Substitutions in a minibinder against the acetyltransferase AaaT

The surface this binder covers is a strand near the target's N-terminus and the face of a neighboring helix. The target is the L-amino acid N-acetyltransferase AaaT from Xanthomonadaceae, and the binder is an 80-residue miniprotein. All structures and binding outcomes here are predicted rather than measured.

Target sequence: MSAPFRIRHAEPADAAGLHALFSDVSAYAGTLQPPYPSRSAWTRRLTDMPGHVVHLVAEDAGVVIGGAGFDVIQHPRRRHVANLGMAVSHDRRRAGVGTALLTAAVDTAERWHGVRRIELEVYVDNAAAIALYARHGFVEEGRARGYALRDGAYVDVMLMARLAADV

Starting binder: MKFDLTPLELKIIEIMLKYEKDLSLEDITSVKRKNGELHVSFGEDKSYTIRILDFGEEIHAIVAPPKGYETVYVLKNEKN

The predicted pose of the binder on its target:
Amino acid sequence: MSAPFRIRHAEPADAAGLHALFSDVSAYAGTLQPPYPSRSAWTRRLTDMPGHVVHLVAEDAGVVIGGAGFDVIQHPRRRHVANLGMAVSHDRRRAGVGTALLTAAVDTAERWHGVRRIELEVYVDNAAAIALYARHGFVEEGRARGYALRDGAYVDVMLMARLAADV
Amino acid sequence: MKFDLTPLELKIIEIMLKYEKDLSLEDITSVKRKNGELHVSFGEDKSYTIRILDFGEEIHAIVAPPKGYETVYVLKNEKN
């Protein structure tokens, strides 16, 4: 009861929790995740995950309350680059979940996967996420117009990246 | 408790042990501090490394088990 939540690597048993998390409209509307992948799609993803793909979960007493993942780019000249995505349960009473997930994801990517550049796309109207990324050293690099379909409308994203201290 | 642990360090270990079915505080065989890390052993092959980050309102306790991935426990900083 004294631990509000923990961050750990996702396991195949987390598929139901991740499915539920990304089925919430506030979670997927704030990310670039495709609409509602099936529970079985999550199970396959977690069971047969390539070594260059990482999924982390934020968990409170067995309940998945957030997730973050990155994919290290496999092009030989870009293997130092990862694409990052994350989602947090709309129950925002768990303040600090986004910070904890992002801190853990950046640490994992840089210390264990050789990542020197982390890229992401964030909807331009998601001020909270943009502020979170900025606090973690992500810098705007551009705006992609009409980048994604969201609830029947095409929306712009901000392109942001973080460079490791030695780049 | 035989080892000199701060109240925060003890709390973090207690939280960690909720997820360790076969370990308790009485099973600790050594506690060492090295390079800003807390090293807690439960016998010869069960050494945990704990790194504590204080963000003011939150504490992140990064726990590296003897085998497997790190876990980050996020606690409210009630007393600093």

At the start, the binder's fifth strand pairs with the target strand, with backbone hydrogen bonds from binder Val72 to target Ile7 and from binder Val74 to target Phe5. Binder Tyr19, Thr71 and Tyr73 gather around target Arg6, while binder His60 and Glu70 reach the target helix. Each candidate makes substitutions in the baseline, meaning the best binder so far, and is compared with it.

Candidate 1. The model output for Tyr69Asn with Val72Ile is impaired binding. In the baseline, the binder's loop residue Tyr69 rests against target His9, and Val72 against target Ile7. The variant cannot be placed reliably on the target. Losing the aromatic ring or crowding the paired strands with isoleucine could be responsible, but the two effects cannot be separated.

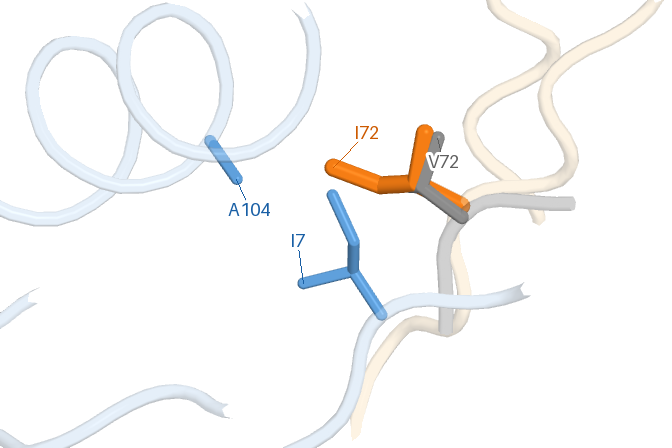
Val72Ile beside target Ile7 and Ala104, with the old side chain in gray, the new one in orange and target residues in blue. Only one of the repeated predictions is pictured each time, with dashes for its possible hydrogen bonds; only those that persist from model to model count as bonds in the text.

Candidate 2. Swapped into the baseline, Glu70Tyr weakens predicted binding. The original loop glutamate forms a salt bridge with target Arg111, although it also lies near the like charge of target Asp107. With tyrosine, no dependable binding arrangement emerges. A bulky aromatic ring may suit this charged patch poorly, and the substitution is dropped.

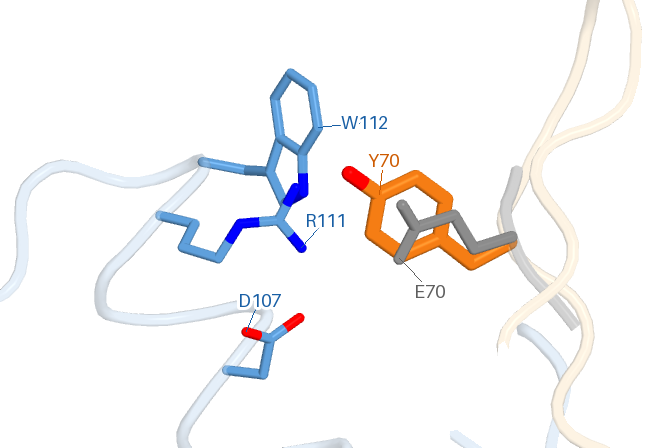
Glu70Tyr laid onto the earlier design's pose, with target Asp107, Arg111 and Trp112.

Candidate 3. For the variant with Thr71Tyr and Val74Ile, binding probably deteriorates. Both positions belong to the binder's pairing strand, where Thr71 meets target Arg6 and Val74 meets target Phe5. Both side chains grow, which might keep the strands from closing together. The modelled complex is too uncertain to show that, or to single out either substitution.

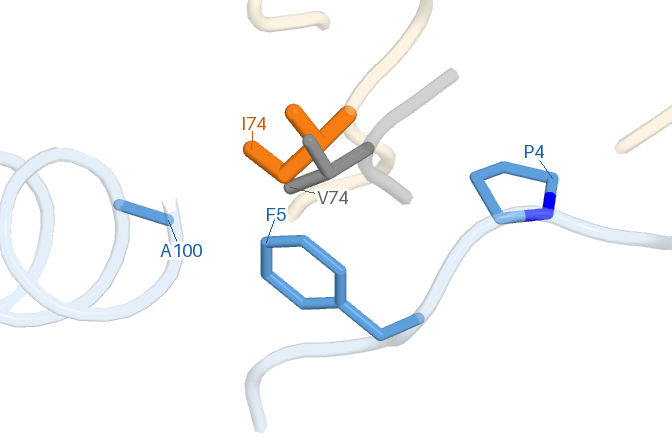
Val74Ile with target Pro4, Phe5 and Ala100.

Candidate 4. Predicted affinity for Glu58Arg with Leu75Tyr is compromised. Glu58, on the binder's fourth strand, only grazes target Ala95 and Gly96, and Leu75, on the fifth, just brushes target Pro4. Such light contacts do little to explain the loss, and the variant has no trustworthy pose to inspect.

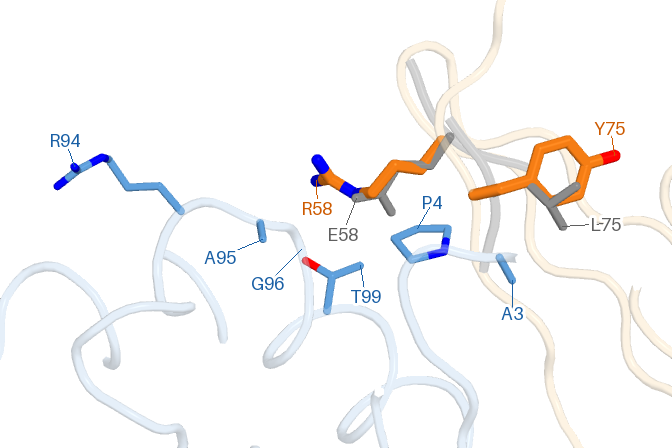
Glu58Arg and Leu75Tyr with target Ala3, Pro4, Arg94, Ala95, Gly96 and Thr99.

Candidate 5. Carrying Glu70Asp, the binder forms a predicted interaction that roughly matches the baseline's. The shorter acid gives up the salt bridge to target Arg111, but is also no longer close to target Asp107, and just skims target His9. The lost attraction and the relieved repulsion may cancel. The baseline keeps glutamate.

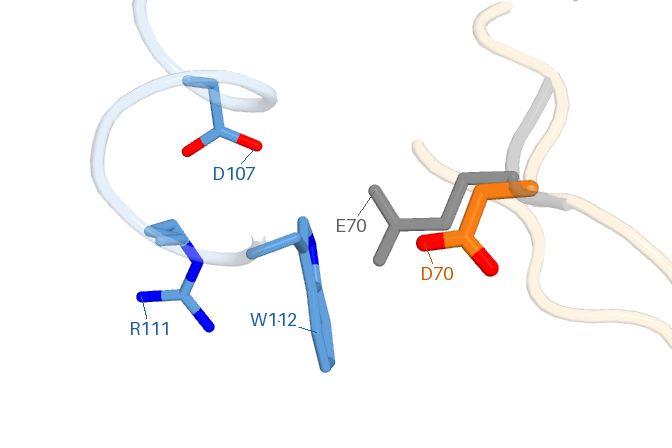
Glu70Asp with target Asp107, Arg111 and Trp112.

Candidate 6. For Lys18Gln with Val74Met, the model returns weaker binding. Lys18, on the binder's first helix, has only glancing contact with target Met1 and Ser2, whereas Val74 both pairs with and leans on target Phe5. The variant's placement is unresolved. Replacing a compact, strand-favoring valine with a long, flexible methionine is a plausible cause, though it is not tested alone.

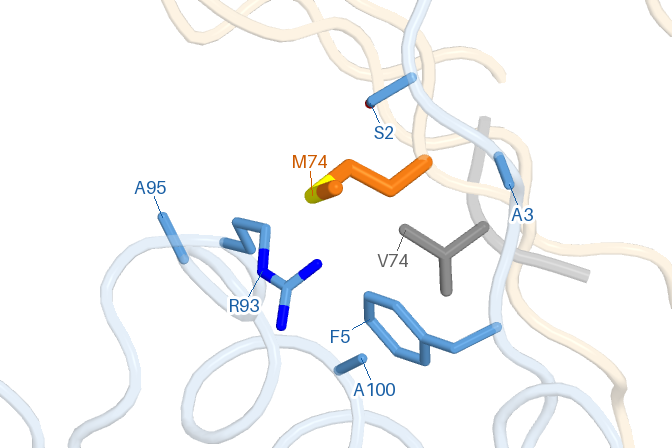
Val74Met among target Ser2, Ala3, Phe5, Arg93, Ala95 and Ala100.

Candidate 7. Introduced into the baseline, Glu70Lys impairs computed binding. The reversal replaces the salt bridge partner of target Arg111 with a long, positive side chain, and no convincing complex forms. Lysine could in principle pair with target Asp107, so repulsion from target Arg111, or poor fit, presumably outweighs that opportunity. The starting design remains the baseline.

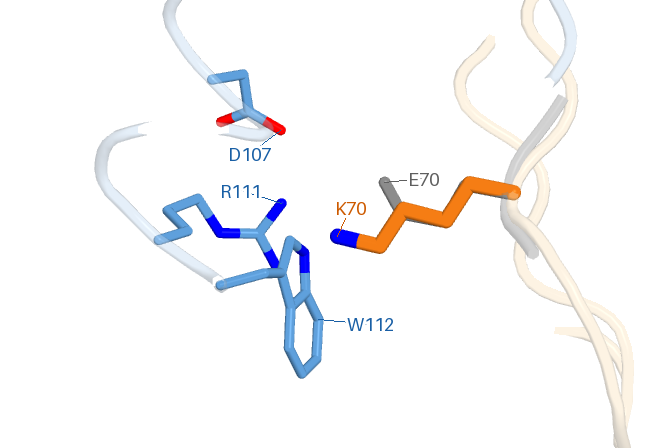
Glu70Lys laid onto the earlier design's pose, beside target Asp107, Arg111 and Trp112.

Candidate 8. With Phe55Lys and Thr71Val, binding probably improves. The binder's loop phenylalanine has no lasting target contact, while lysine just reaches target Thr103. Valine keeps threonine's contact with target Arg6. It offers a similar branched shape without the hydroxyl, which may suit the arginine's hydrocarbon stem, and lysine may suit a loop facing water. Either could account for the gain, and both are carried forward.

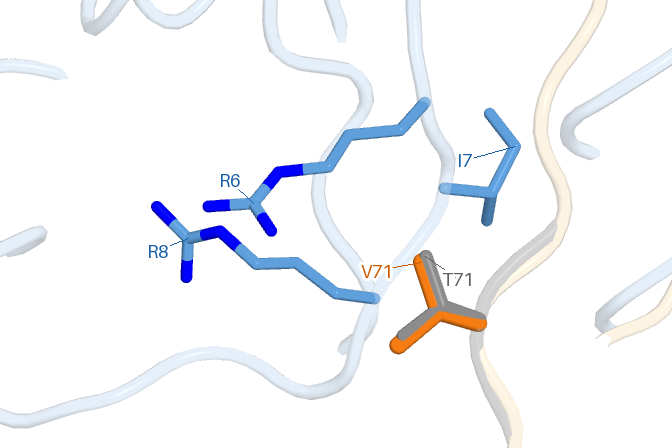
Thr71Val with target Arg6, Ile7 and Arg8.

Candidate 9. Expected affinity for Glu14Lys with His60Leu is improved. Position 14, on the binder's first helix, has no consistent target contact before or after. On the fourth strand, histidine touches target Ala100, while leucine covers both target Ala100 and Thr103, plausibly a better match for their methyl groups. Binder Arg51 also gains a salt bridge to target Asp107 and lies against target Arg111, and binder Lys55 settles onto target Thr99. The contacts point toward leucine without isolating it. Both substitutions join the baseline.

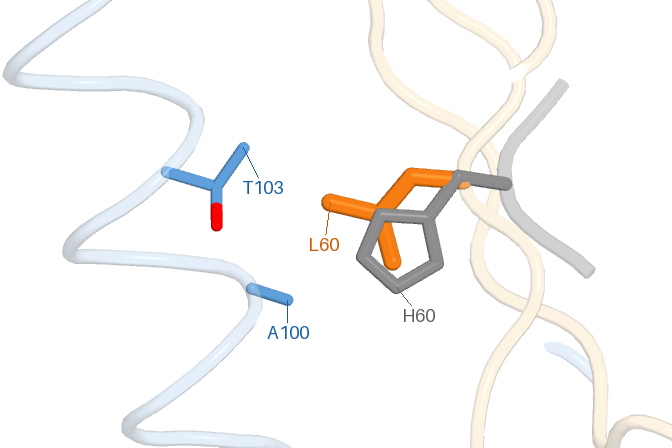
His60Leu with target Ala100 and Thr103.

Candidate 10. Carrying Arg51Tyr, the binder has a far weaker modelled interaction than the baseline. From the binder's third strand, arginine bridges to target Asp107 and lies along target Arg111 despite their shared charge. Tyrosine holds neither contact, and binder Lys55 loses its packing against target Thr99. Binder Glu70 regains its salt bridge to target Arg111, evidently without compensating. The arginine's reach and charge appear important, and it stays.

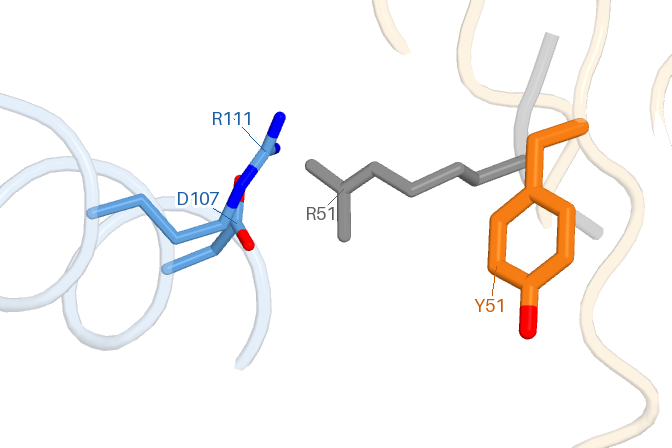
Arg51Tyr with target Asp107 and Arg111.

Candidate 11. The prediction for Arg51Asp with Lys55Leu is severely impaired binding. Aspartate puts a short, negative side chain where arginine pairs with target Asp107, and leucine replaces the lysine resting on target Thr99. No reliable pose results. Losing the salt bridge would fit the preceding candidate, with charge repulsion as a possible further penalty, but the leucine's share is unknown.

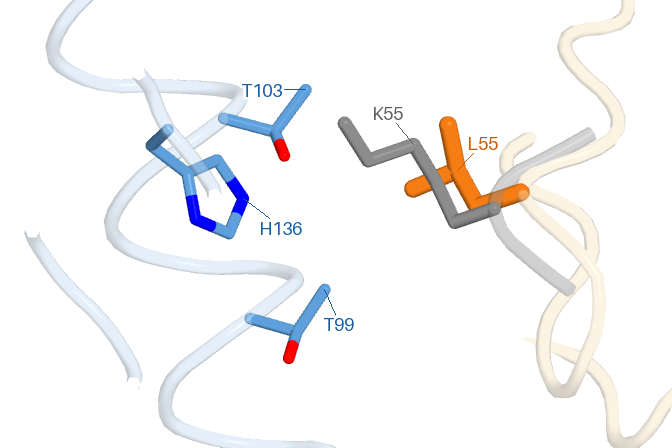
Lys55Leu with target Thr99, Thr103 and His136.

Candidate 12. Swapped into the baseline, Glu58Ile boosts predicted binding. Glutamate by now sits against target Gly96, and isoleucine extends that contact to target Thr99 and Ala100. These small, uncharged residues offer a carboxylate no charged partner, so a branched hydrophobic side chain probably covers them at a lower cost in shedding water. As the only change, Glu58Ile earns the credit and is kept.

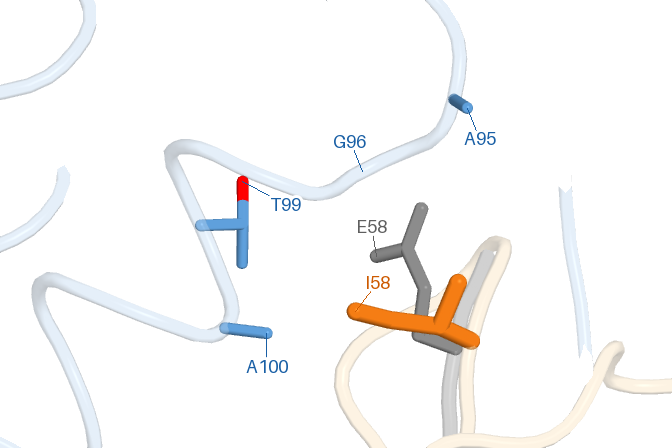
Glu58Ile with target Ala95, Gly96, Thr99 and Ala100.

Candidate 13. For the Glu70Ser variant, binding probably persists about unchanged. In this baseline, glutamate lies against target Trp112 and near target Asp107, whereas serine only brushes target Ile7 and His9. Elsewhere, binder Glu37 gains a salt bridge to target Arg111, binder Ile62 meets target Asp107 and binder Val72 regains packing with target Ile7, while binder Ile58 leaves target Ala100. These shifts seem to balance, and Glu70 stays.

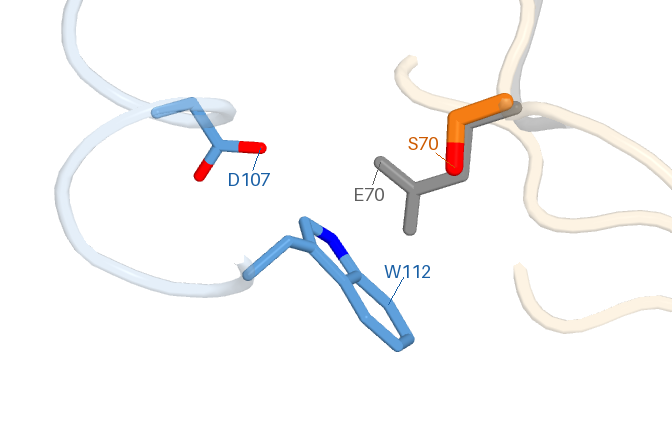
Glu70Ser with target Asp107 and Trp112.

Candidate 14. Computed affinity for Lys55Ile with Ile62Ser is heavily compromised. Isoleucine at 55 hardly reaches target Thr99, on which lysine rests, and serine on the fourth strand loses Ile62's faint contact with target Asp107. Binder Arg51 stops packing against target Arg111, and binder Glu70 trades target Trp112 for a salt bridge with that arginine. The shorter side chains may loosen the fit along the helix, or serine may destabilize the binder's sheet. Neither substitution is adopted.

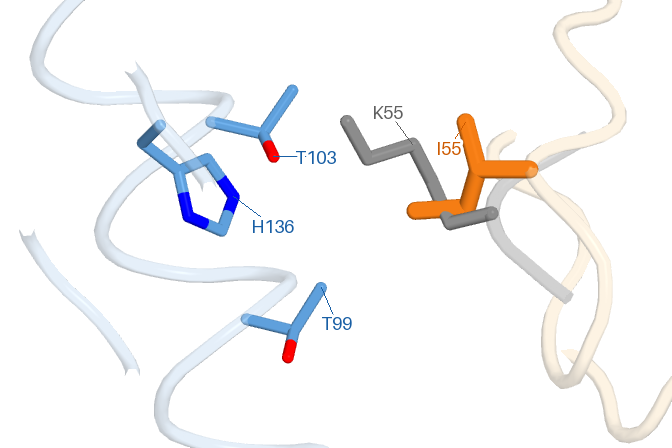
Lys55Ile with target Thr99, Thr103 and His136.

Candidate 15. Carrying Tyr69Lys and Val72Ala, the binder forms a stronger predicted interaction than the baseline. Lysine preserves the contact with target His9. Alanine keeps the backbone hydrogen bond to target Ile7 and also nestles against that residue, which valine no longer does in this baseline. Binder Glu37 gains a salt bridge to target Arg111, and binder Lys55 and Ile62 pack against target Thr103 and Asp107, respectively. A smaller residue at 72 may let the sheet sit closer, although the new lysine could contribute too. Both are carried forward.

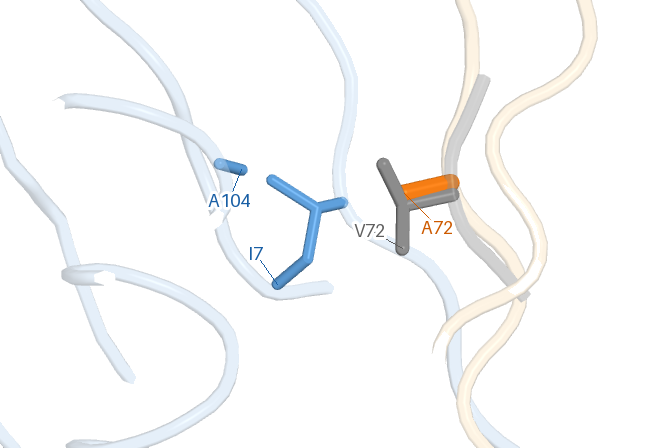
Val72Ala with target Ile7 and Ala104.

Candidate 16. The model output for Ala72Lys is greatly impaired binding. Alanine fits against target Ile7 right where the backbones pair, and with lysine the binder has no well-defined position on the target. A long, charged side chain probably finds neither room nor water in this nonpolar spot. That reading agrees with the earlier pairs containing isoleucine and alanine here. Ala72 stays.

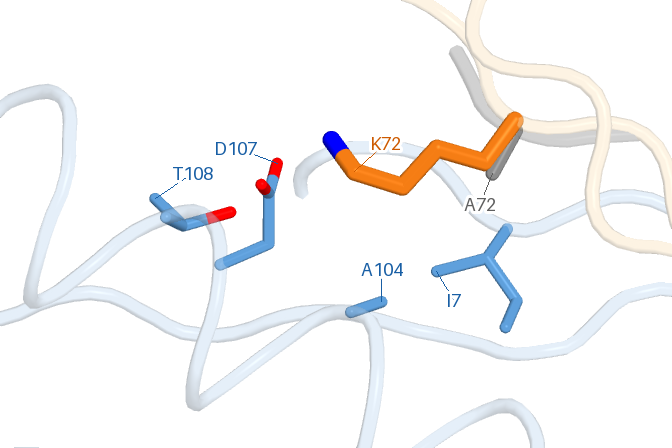
Ala72Lys with target Ile7, Ala104, Asp107 and Thr108.

Candidate 17. Placed in the baseline, Ile58Met does not appreciably alter predicted binding. Methionine keeps the contacts with target Thr99 and Ala100 and adds target Met1 and Gly96. However, packing is lost between binder Ile15 and target Pro4, and between binder Ala72 and target Ile7. The site seems to accept either hydrophobic shape, and isoleucine is retained.

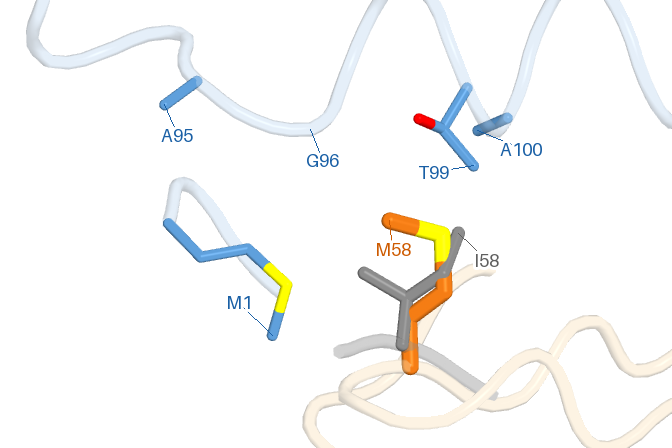
Ile58Met with target Met1, Ala95, Gly96, Thr99 and Ala100.

Candidate 18. For Ile15Val with Leu75Trp, binding probably stays about the same. Valine on the binder's first helix maintains the contact with target Pro4. Leu75 has no stable partner in this baseline, while tryptophan lies against target Met1 and Pro4. Binder Tyr73 also picks up target Pro4, but binder Val74 and Lys76 lose target Ile7 and Met1, respectively. Extra contact with a possibly mobile terminus may only offset those losses, and neither substitution is kept.

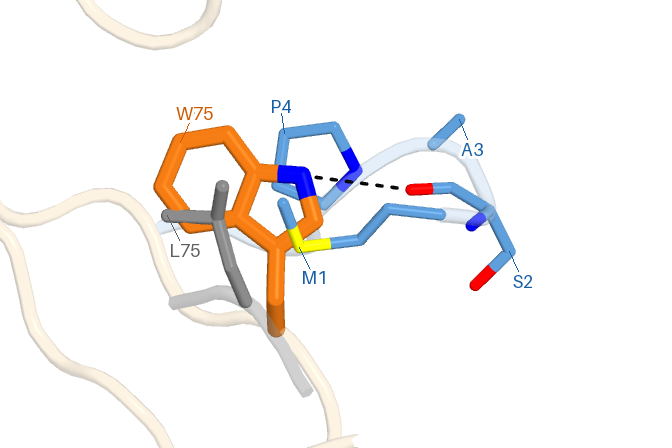
Leu75Trp with target Met1, Ser2, Ala3 and Pro4.

The best design overall is candidate 15, which carries Glu14Lys, Phe55Lys, Glu58Ile, His60Leu, Tyr69Lys, Thr71Val and Val72Ala. It is predicted to bind far better than the start, and its interface is modelled with confidence.

Final binder: MKFDLTPLELKIIKIMLKYEKDLSLEDITSVKRKNGELHVSFGEDKSYTIRILDKGEIILAIVAPPKGKEVAYVLKNEKN

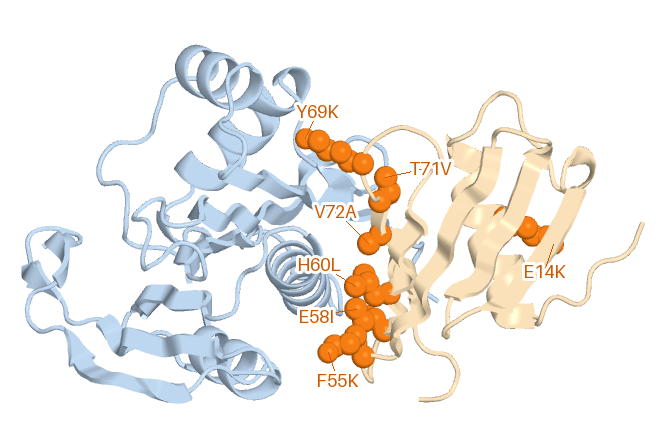
The whole final complex, with the target in pale blue, the binder in pale orange and the side chains that differ from the start as orange spheres.

So what does this target want? The predictions favor a binder strand that pairs with target Phe5 and Ile7 through compact residues, with alanine at binder position 72 and valine at 71 and 74. Every candidate that puts a clearly larger side chain at one of these positions fares worse, although only Ala72Lys does so alone. Alongside, binder Tyr19 and Tyr73 cover target Arg6, and binder Lys69 meets target His9.

Against target Thr99, Ala100 and Thr103, the predictions favor hydrophobic binder residues: isoleucine or methionine at 58 and, on the evidence of a paired substitution, leucine at 60. Binder Lys55 and Ile62 are worth keeping, though their separate contributions are unresolved. Farther along the helix, complementary charges are favored, with binder Arg51 facing target Asp107 and binder Glu37 facing target Arg111. Both candidates that replace Arg51 suffer large predicted losses.

Binder position 70 contacts target Trp112 in the final design, and on earlier baselines it tolerates aspartate or serine, while tyrosine and lysine are best avoided. Added contact with the target's extreme N-terminus brings no net predicted gain, so the priorities are close strand pairing, nonpolar cover on the helix and an arginine that reaches target Asp107.